Mutations in a minibinder against FAM136A

The target was protein FAM136A from Nannochloropsis gaditana.

Target sequence: MTDPQARLQAAVTTCMDKLDRAYIRKLSKNAYSCMAACHDHSSYTSQDVQQCVGACSTGLQEINALISNELQYFQNRLQRCQQSCEDEVRDTQAKAGGGKPDPSQQAKLQGIYDKCVGKCVDTHLPLVNAMEAKLAGECKKRL

Starting binder: MTLEELLEKARRGERLSDEELKELFRLNRERRKAGARKTPEERRELQEIASILLEQIKRVAKEHPMVGRVLIAFIAMLMIDAFA

Computed backbone of the complex, before any changes:
């Protein structure tokens, strides 16, 4: 079985790579072209050139913020789901008397936790697709 | 600087320098590689570290937009690693 953590990591990595290949490299190329053009103005002071260069990347600044916000939202959701898994283990342990578990009971509790975390991943993998679609739309607006 | 000192500085809302941010990344990688399964308390600590790193990287990405997206993607990996 594939590790649930690895499945999430692969999905997010794939999402970021797809956005990079389809949109962000083009936005970066446009920004570098813009920055290069800032150096063609013989009347600019050094400060004018720096200000010109800084303005060329506004779209990427916005995309970085949108990506950060989506990832933070995704993290918050995963954290809440994981906390429910910890609660399930605690509740199960309490029903068994609440004492320190022996190795057999510890293995059972670990199995409950692992199964619960796997369900968290299954539930949240489709949200990576929604995040990708949203961010793709925002990238397209700035091309 | 120790991991706790870096975390306290970030919690106060202070900006981490480039060297402090590099050190926080390094310490976080070492903590990720250490030991067997994480306790719930260790997982919450790693999640906090990832959240702090993401917040600091938002500031870096505003100042250096051309590299910010790569760093944000890296932090996303760290947040998911801390999940399980």

All structures and mutation effects were inferred from a model's predictions of the interface, and none was measured.

(1) With leucine in place of Pro40 and arginine in place of Ala61, the mutant scored far below the starting binder, which served as the first template. Both positions lay in binder helix 3, where Pro40 had grazed target Glu86 and Ala61 had rested against target Asn64. Arginine may have been too bulky there, but the mutant could not be placed reliably enough to tell.

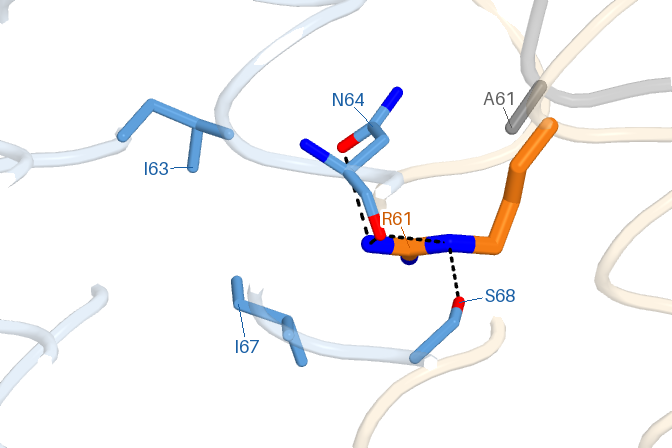
Arginine (orange) in place of Ala61 (gray), with target Ile63, Asn64, Ile67 and Ser68 in blue. The close-ups each come from a single predicted structure, whose polar contacts are dashed; a bond that most other predictions lack is treated as absent in the text.

(2) Asparagine in place of Pro65, with phenylalanine in place of Arg69, was computed to be strongly unfavorable. Pro65, in the loop before binder helix 4, had lain against target Ser57, Leu60 and Gln61, while Arg69 had formed a salt bridge with target Asp20. No dependable complex emerged to show what replaced these contacts.

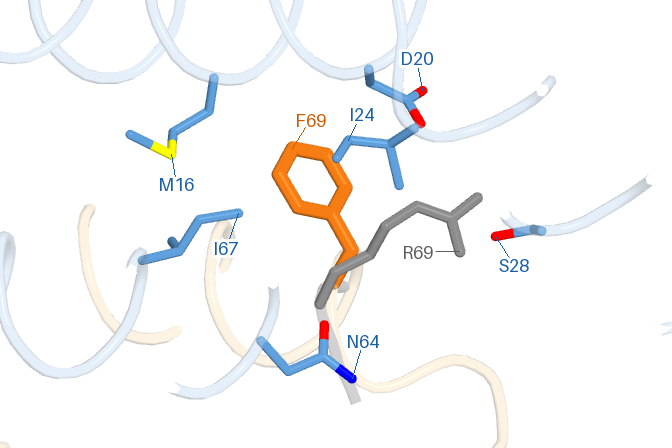
Phenylalanine in place of Arg69, with target Met16, Asp20, Ile24 and Asn64.

(3) Asparagine in place of Pro65, this time with leucine in place of Ile80, made the binder much less likely to bind, by the model. Ile80 had contacted target Leu8, Gln9 and Val12, and the mutant's position was again uncertain. The mutation shared with mutant 2 suggested that the loop needed proline's rigid ring, although it was never tested alone.

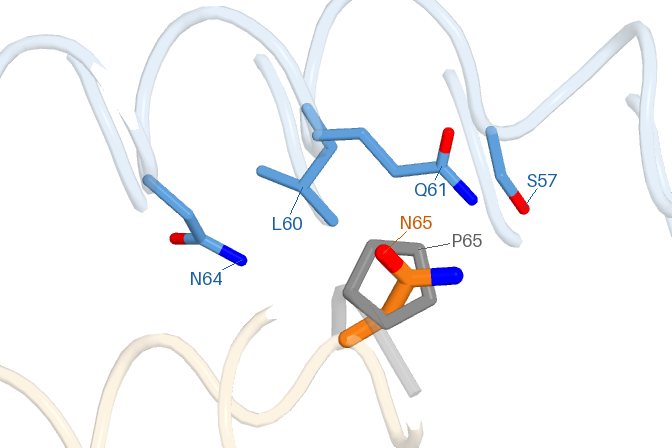
Asparagine in place of Pro65, with target Ser57, Leu60, Gln61 and Asn64.

(4) A mutant with phenylalanine in place of Arg43 and serine in place of Gln47 scored below the template. In helix 3, Arg43 had bonded to target Glu86 and Tyr113, and Gln47 to target Gln82. Phenylalanine cannot form a salt bridge and serine has little reach, though the new arrangement was too uncertain to confirm either explanation.

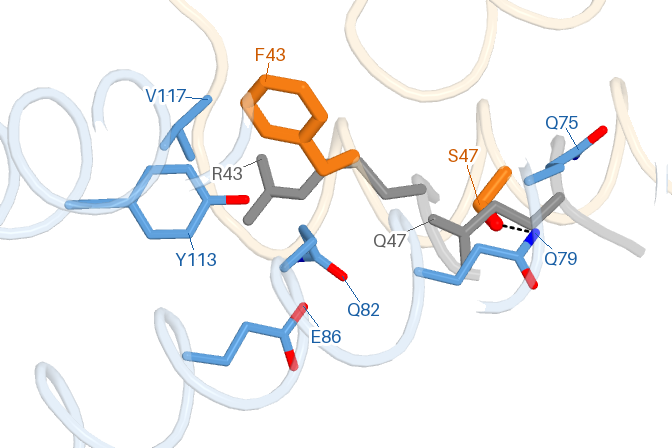
Phenylalanine in place of Arg43 and serine in place of Gln47, with target Gln79, Gln82, Glu86 and Tyr113.

(5) Asparagine in place of Arg44 and tyrosine in place of Phe83 were together computed to be unfavorable. Neutral Asn44 lost the salt bridge to target Glu86. Near the end of helix 4, Tyr83 kept target Val117 but exchanged target Leu78 and Gln82 for Gln5 and Val121. Its hydroxyl may have suited this largely nonpolar patch poorly.

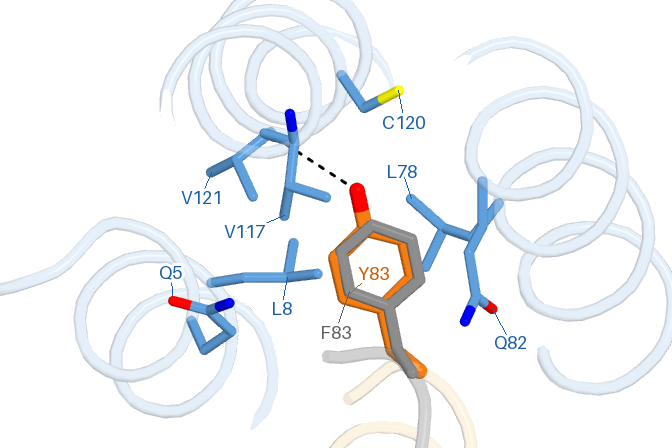
Tyrosine in place of Phe83, with target Gln5, Leu78, Gln82, Val117 and Val121.

(6) Glutamine in place of Leu54, with tryptophan in place of Arg69, scored level with the template and was not kept. Gln54 still touched target Gln72. Trp69 gave up the salt bridge but spread over target Met16, Leu19, Asp20, Ile24 and Ile67, so nonpolar contact may have compensated for the lost charge.

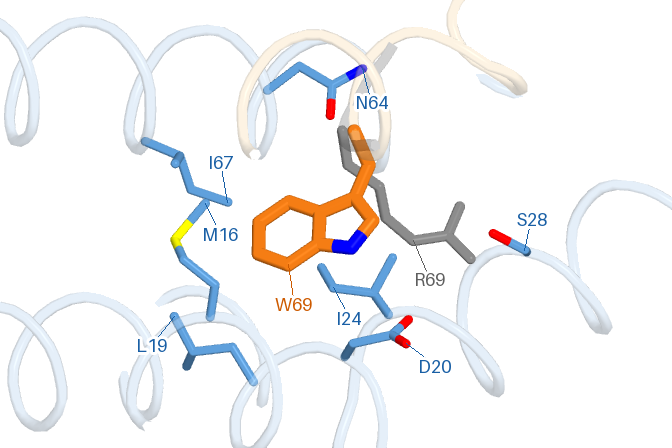
Tryptophan in place of Arg69, with target Met16, Leu19, Asp20, Ile24 and Ile67.

(7) With isoleucine in place of Leu54 and arginine in place of Ala73, the mutant was more likely to bind, by the model, and became the template. Ala73, in helix 4, had touched only target Met16. Arg73 added a hydrogen bond to that residue's backbone and a salt bridge to target Asp17. Ile54 left target Gln72 and only brushed target Gln75, making arginine the likelier contributor.

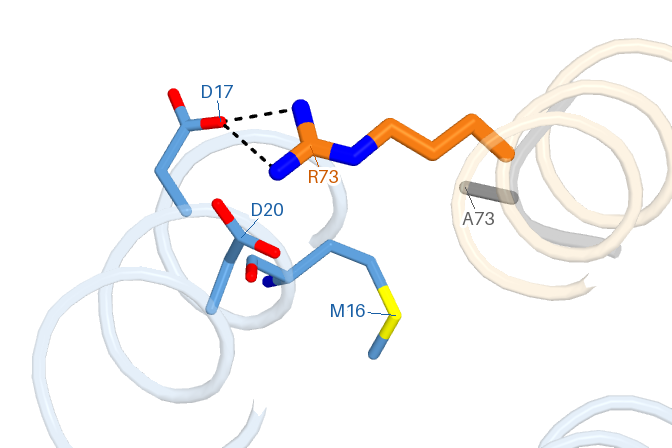
Arginine in place of Ala73, with target Met16, Asp17 and Asp20.

(8) Glutamate in place of both Arg43 and Ala82 scored far below the new template. Glu43 lost arginine's bonds to target Glu86 and Tyr113, and was probably repelled by the former. Glu82 merely skimmed target Gln75, Gln79 and Gln82. The salt bridge from binder Arg37 to target Asp114 also disappeared.

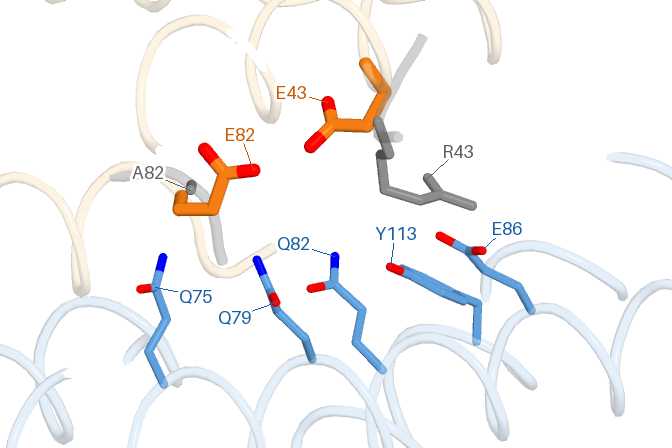
Glutamate in place of Arg43 and Ala82, with target Gln75, Gln79, Gln82, Glu86 and Tyr113.

(9) Alanine in place of Arg73, with leucine in place of Ile75, was computed to be unfavorable. Ala73 no longer held target Met16 or Asp17, whereas Leu75 met target Leu71 as isoleucine had. This was consistent with a contribution from Arg73, without isolating it.

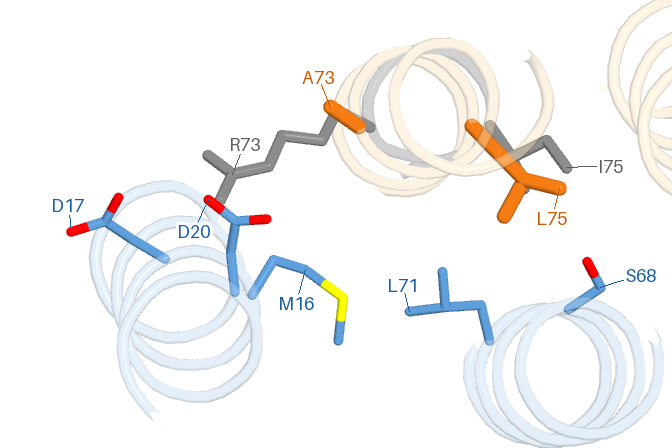
Alanine in place of Arg73 and leucine in place of Ile75, with target Met16, Asp17 and Leu71.

(10) Glutamate in place of Lys62 and lysine in place of Arg73 were computed to be roughly neutral, and the template stayed. Position 62 bonded to target Gln61 through the backbone, which the mutation preserved. Lys73 made no lasting contact, so the Asp17 salt bridge appeared dispensable, and a nearby positive charge may have sufficed.

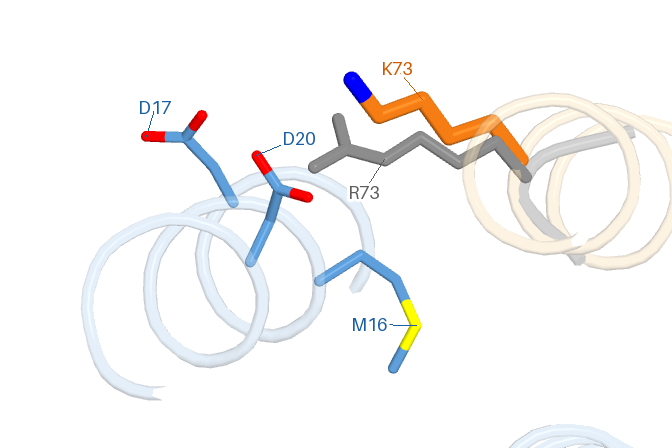
Lysine in place of Arg73, with target Met16, Asp17 and Asp20.

(11) Aspartate in place of Lys58, with alanine in place of Ile72, left the binder less likely to bind, by the model. Lys58, in helix 3, had hydrogen-bonded to target Asn69 and Gln72, while the shorter Asp58 reached only target Ser68. Ala72, in helix 4, largely lost isoleucine's contact with target Asn64 and Ile67. Either shortening could have been responsible.

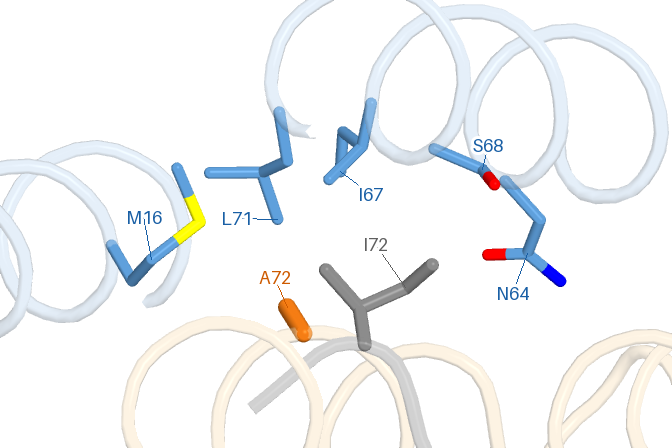
Alanine in place of Ile72, with target Met16, Asn64, Ile67 and Leu71.

(12) A mutant with alanine in place of Arg69 and threonine in place of Ile72 scored about the same as the template and was set aside. Thr72, branched like isoleucine, kept target Ile67. Ala69 lost the salt bridge to target Asp20, but binder Arg73 took it over. Removing Arg69 may also have relieved repulsion from target Arg25.

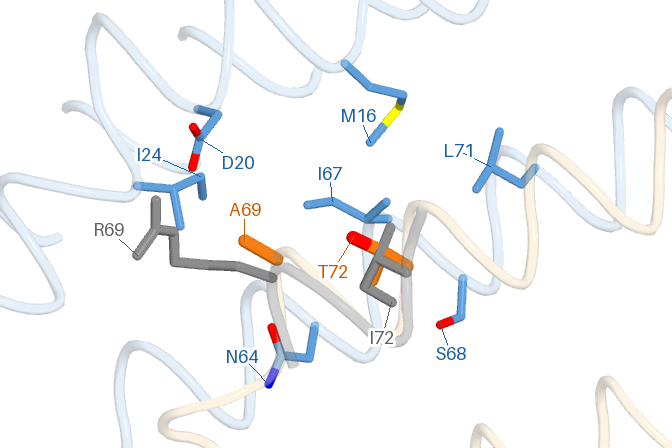
Alanine in place of Arg69 and threonine in place of Ile72, with target Asp20, Ile24, Asn64 and Ile67.

(13) Asparagine in place of Asp81 was computed to be favorable, and this single mutation was carried forward. Both residues, late in helix 4, only grazed target Gln5, so the contacts did not explain the gain. Removing a negative charge at the edge of the interface may have helped.

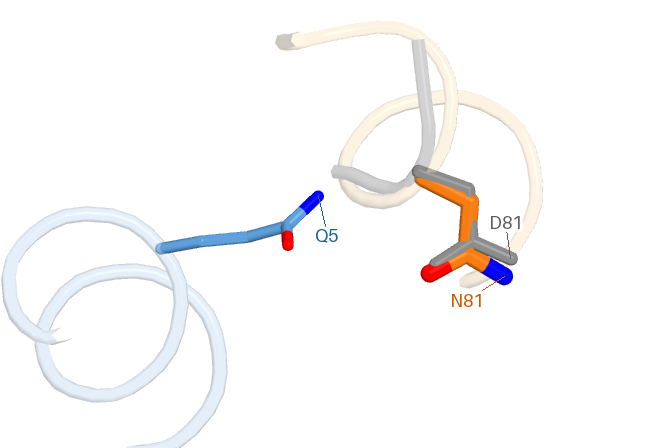
Asparagine in place of Asp81, with target Gln5.

(14) With glutamine in place of Glu55 and isoleucine in place of Met66, the mutant scored below the template. Gln55 lost a hydrogen bond to target Gln72. From the loop, Met66 had reached target Ser28, Ala31, Tyr32, Met35 and Leu60, whereas Ile66 kept only Tyr32 and Met35. The long, flexible methionine probably filled this hydrophobic site better.

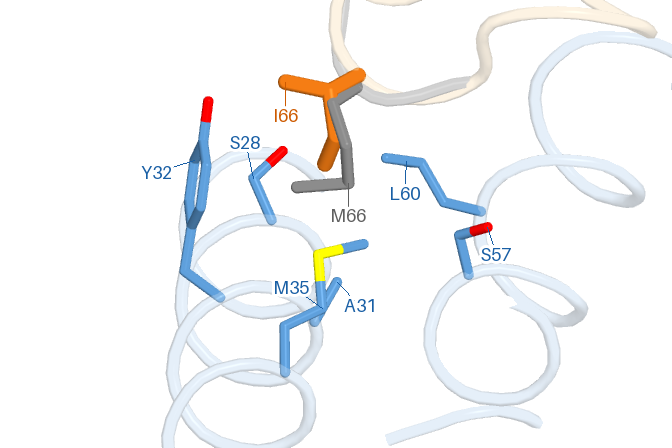
Isoleucine in place of Met66, with target Ser28, Ala31, Tyr32, Met35 and Leu60.

(15) Arginine in place of Gln47 left the binder about as likely to bind, by the model, and was not adopted. Arg47 retained target Gln79 and Gln82 and gained a salt bridge to target Glu86. Binder Arg44 lost its own bridge to Glu86, suggesting that one arginine simply displaced the other.

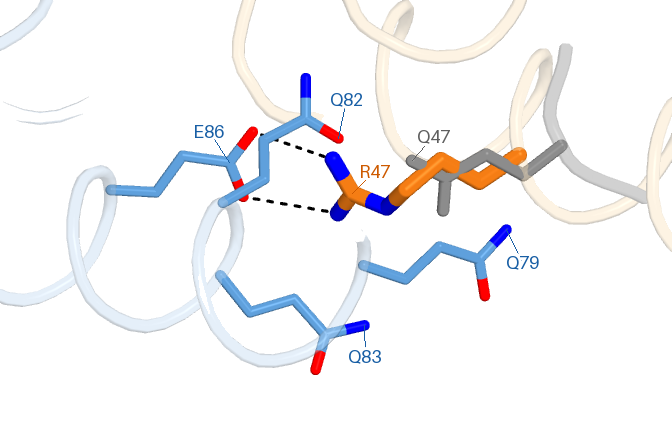
Arginine in place of Gln47, with target Gln79, Gln82 and Glu86.

(16) Lysine in place of Arg44, with glutamine in place of Lys58, was computed to be unfavorable. Despite its charge, Lys44 did not hold target Glu86, perhaps for lack of arginine's broad hydrogen-bonding tip. Gln58, like Asp58 earlier, bonded to target Ser68 instead of Gln72, and binder Glu55 also lost its bond to target Gln72.

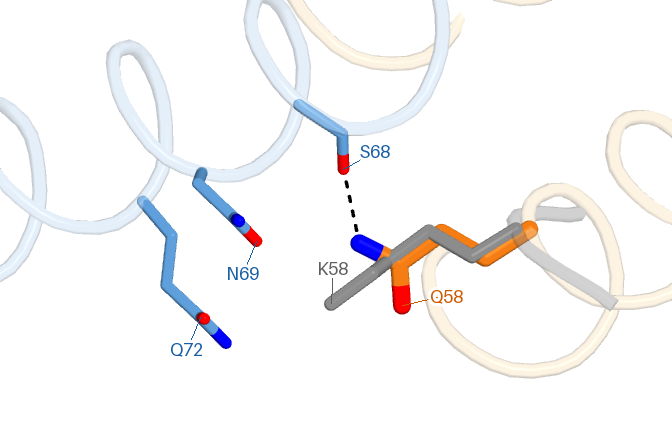
Glutamine in place of Lys58, with target Ser68, Asn69 and Gln72.

(17) Methionine in place of Phe74 and leucine in place of Phe83 scored far above the template and were kept. Position 74 had no persistent target contact before or after. Leu83 touched target Gln5, Leu78 and Val117, giving up target Leu8, Gln82 and Val121, while binder Arg44 and Gln47 gained hydrogen bonds to target Gln82 and Gln83, respectively. The smaller leucine may have let the helices settle better, though an indirect effect of Met74 was equally possible.

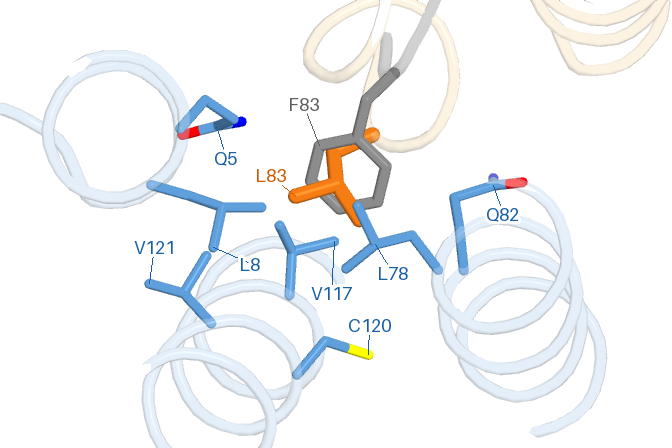
Leucine in place of Phe83, with target Gln5, Leu8, Leu78, Gln82, Val117 and Val121.

Mutant 17 was the best design overall, carrying Ile54, Arg73, Met74, Asn81 and Leu83. It scored far above the starting binder, and its interface was predicted with confidence.

Final binder: MTLEELLEKARRGERLSDEELKELFRLNRERRKAGARKTPEERRELQEIASILIEQIKRVAKEHPMVGRVLIRMIAMLMINALA

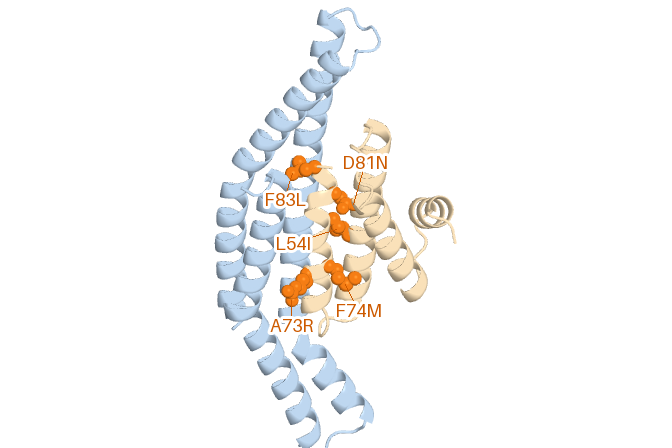
The final complex, with the target pale blue, the binder pale orange and side chains that differ from the start as orange spheres.

The predictions favored a binder with one polar helix and one largely hydrophobic helix against this target, although paired mutations left most individual preferences tentative. On the polar side, these were arginines at binder positions 37, 43 and 44 facing target Asp114 and Glu86, and long hydrogen-bonding side chains at 47, 55 and 58 facing target glutamines. In the loop, proline at 65 and methionine at 66 were preferred near target Leu60, Tyr32 and Met35.

Along helix 4, nonpolar side chains at binder positions 72, 75, 79 and 80 carried the interface, with threonine tolerated at 72. The model favored leucine at 83 together with methionine at 74, and neutral asparagine at 81. A basic residue at 73 appeared useful even though Arg73 was not among the final contacts, whereas position 69 accepted arginine, tryptophan or alanine. The predictions argued against replacing Pro65, shortening Arg44 or Lys58, placing an acid opposite target Glu86 and, less certainly, adding bulk at 61.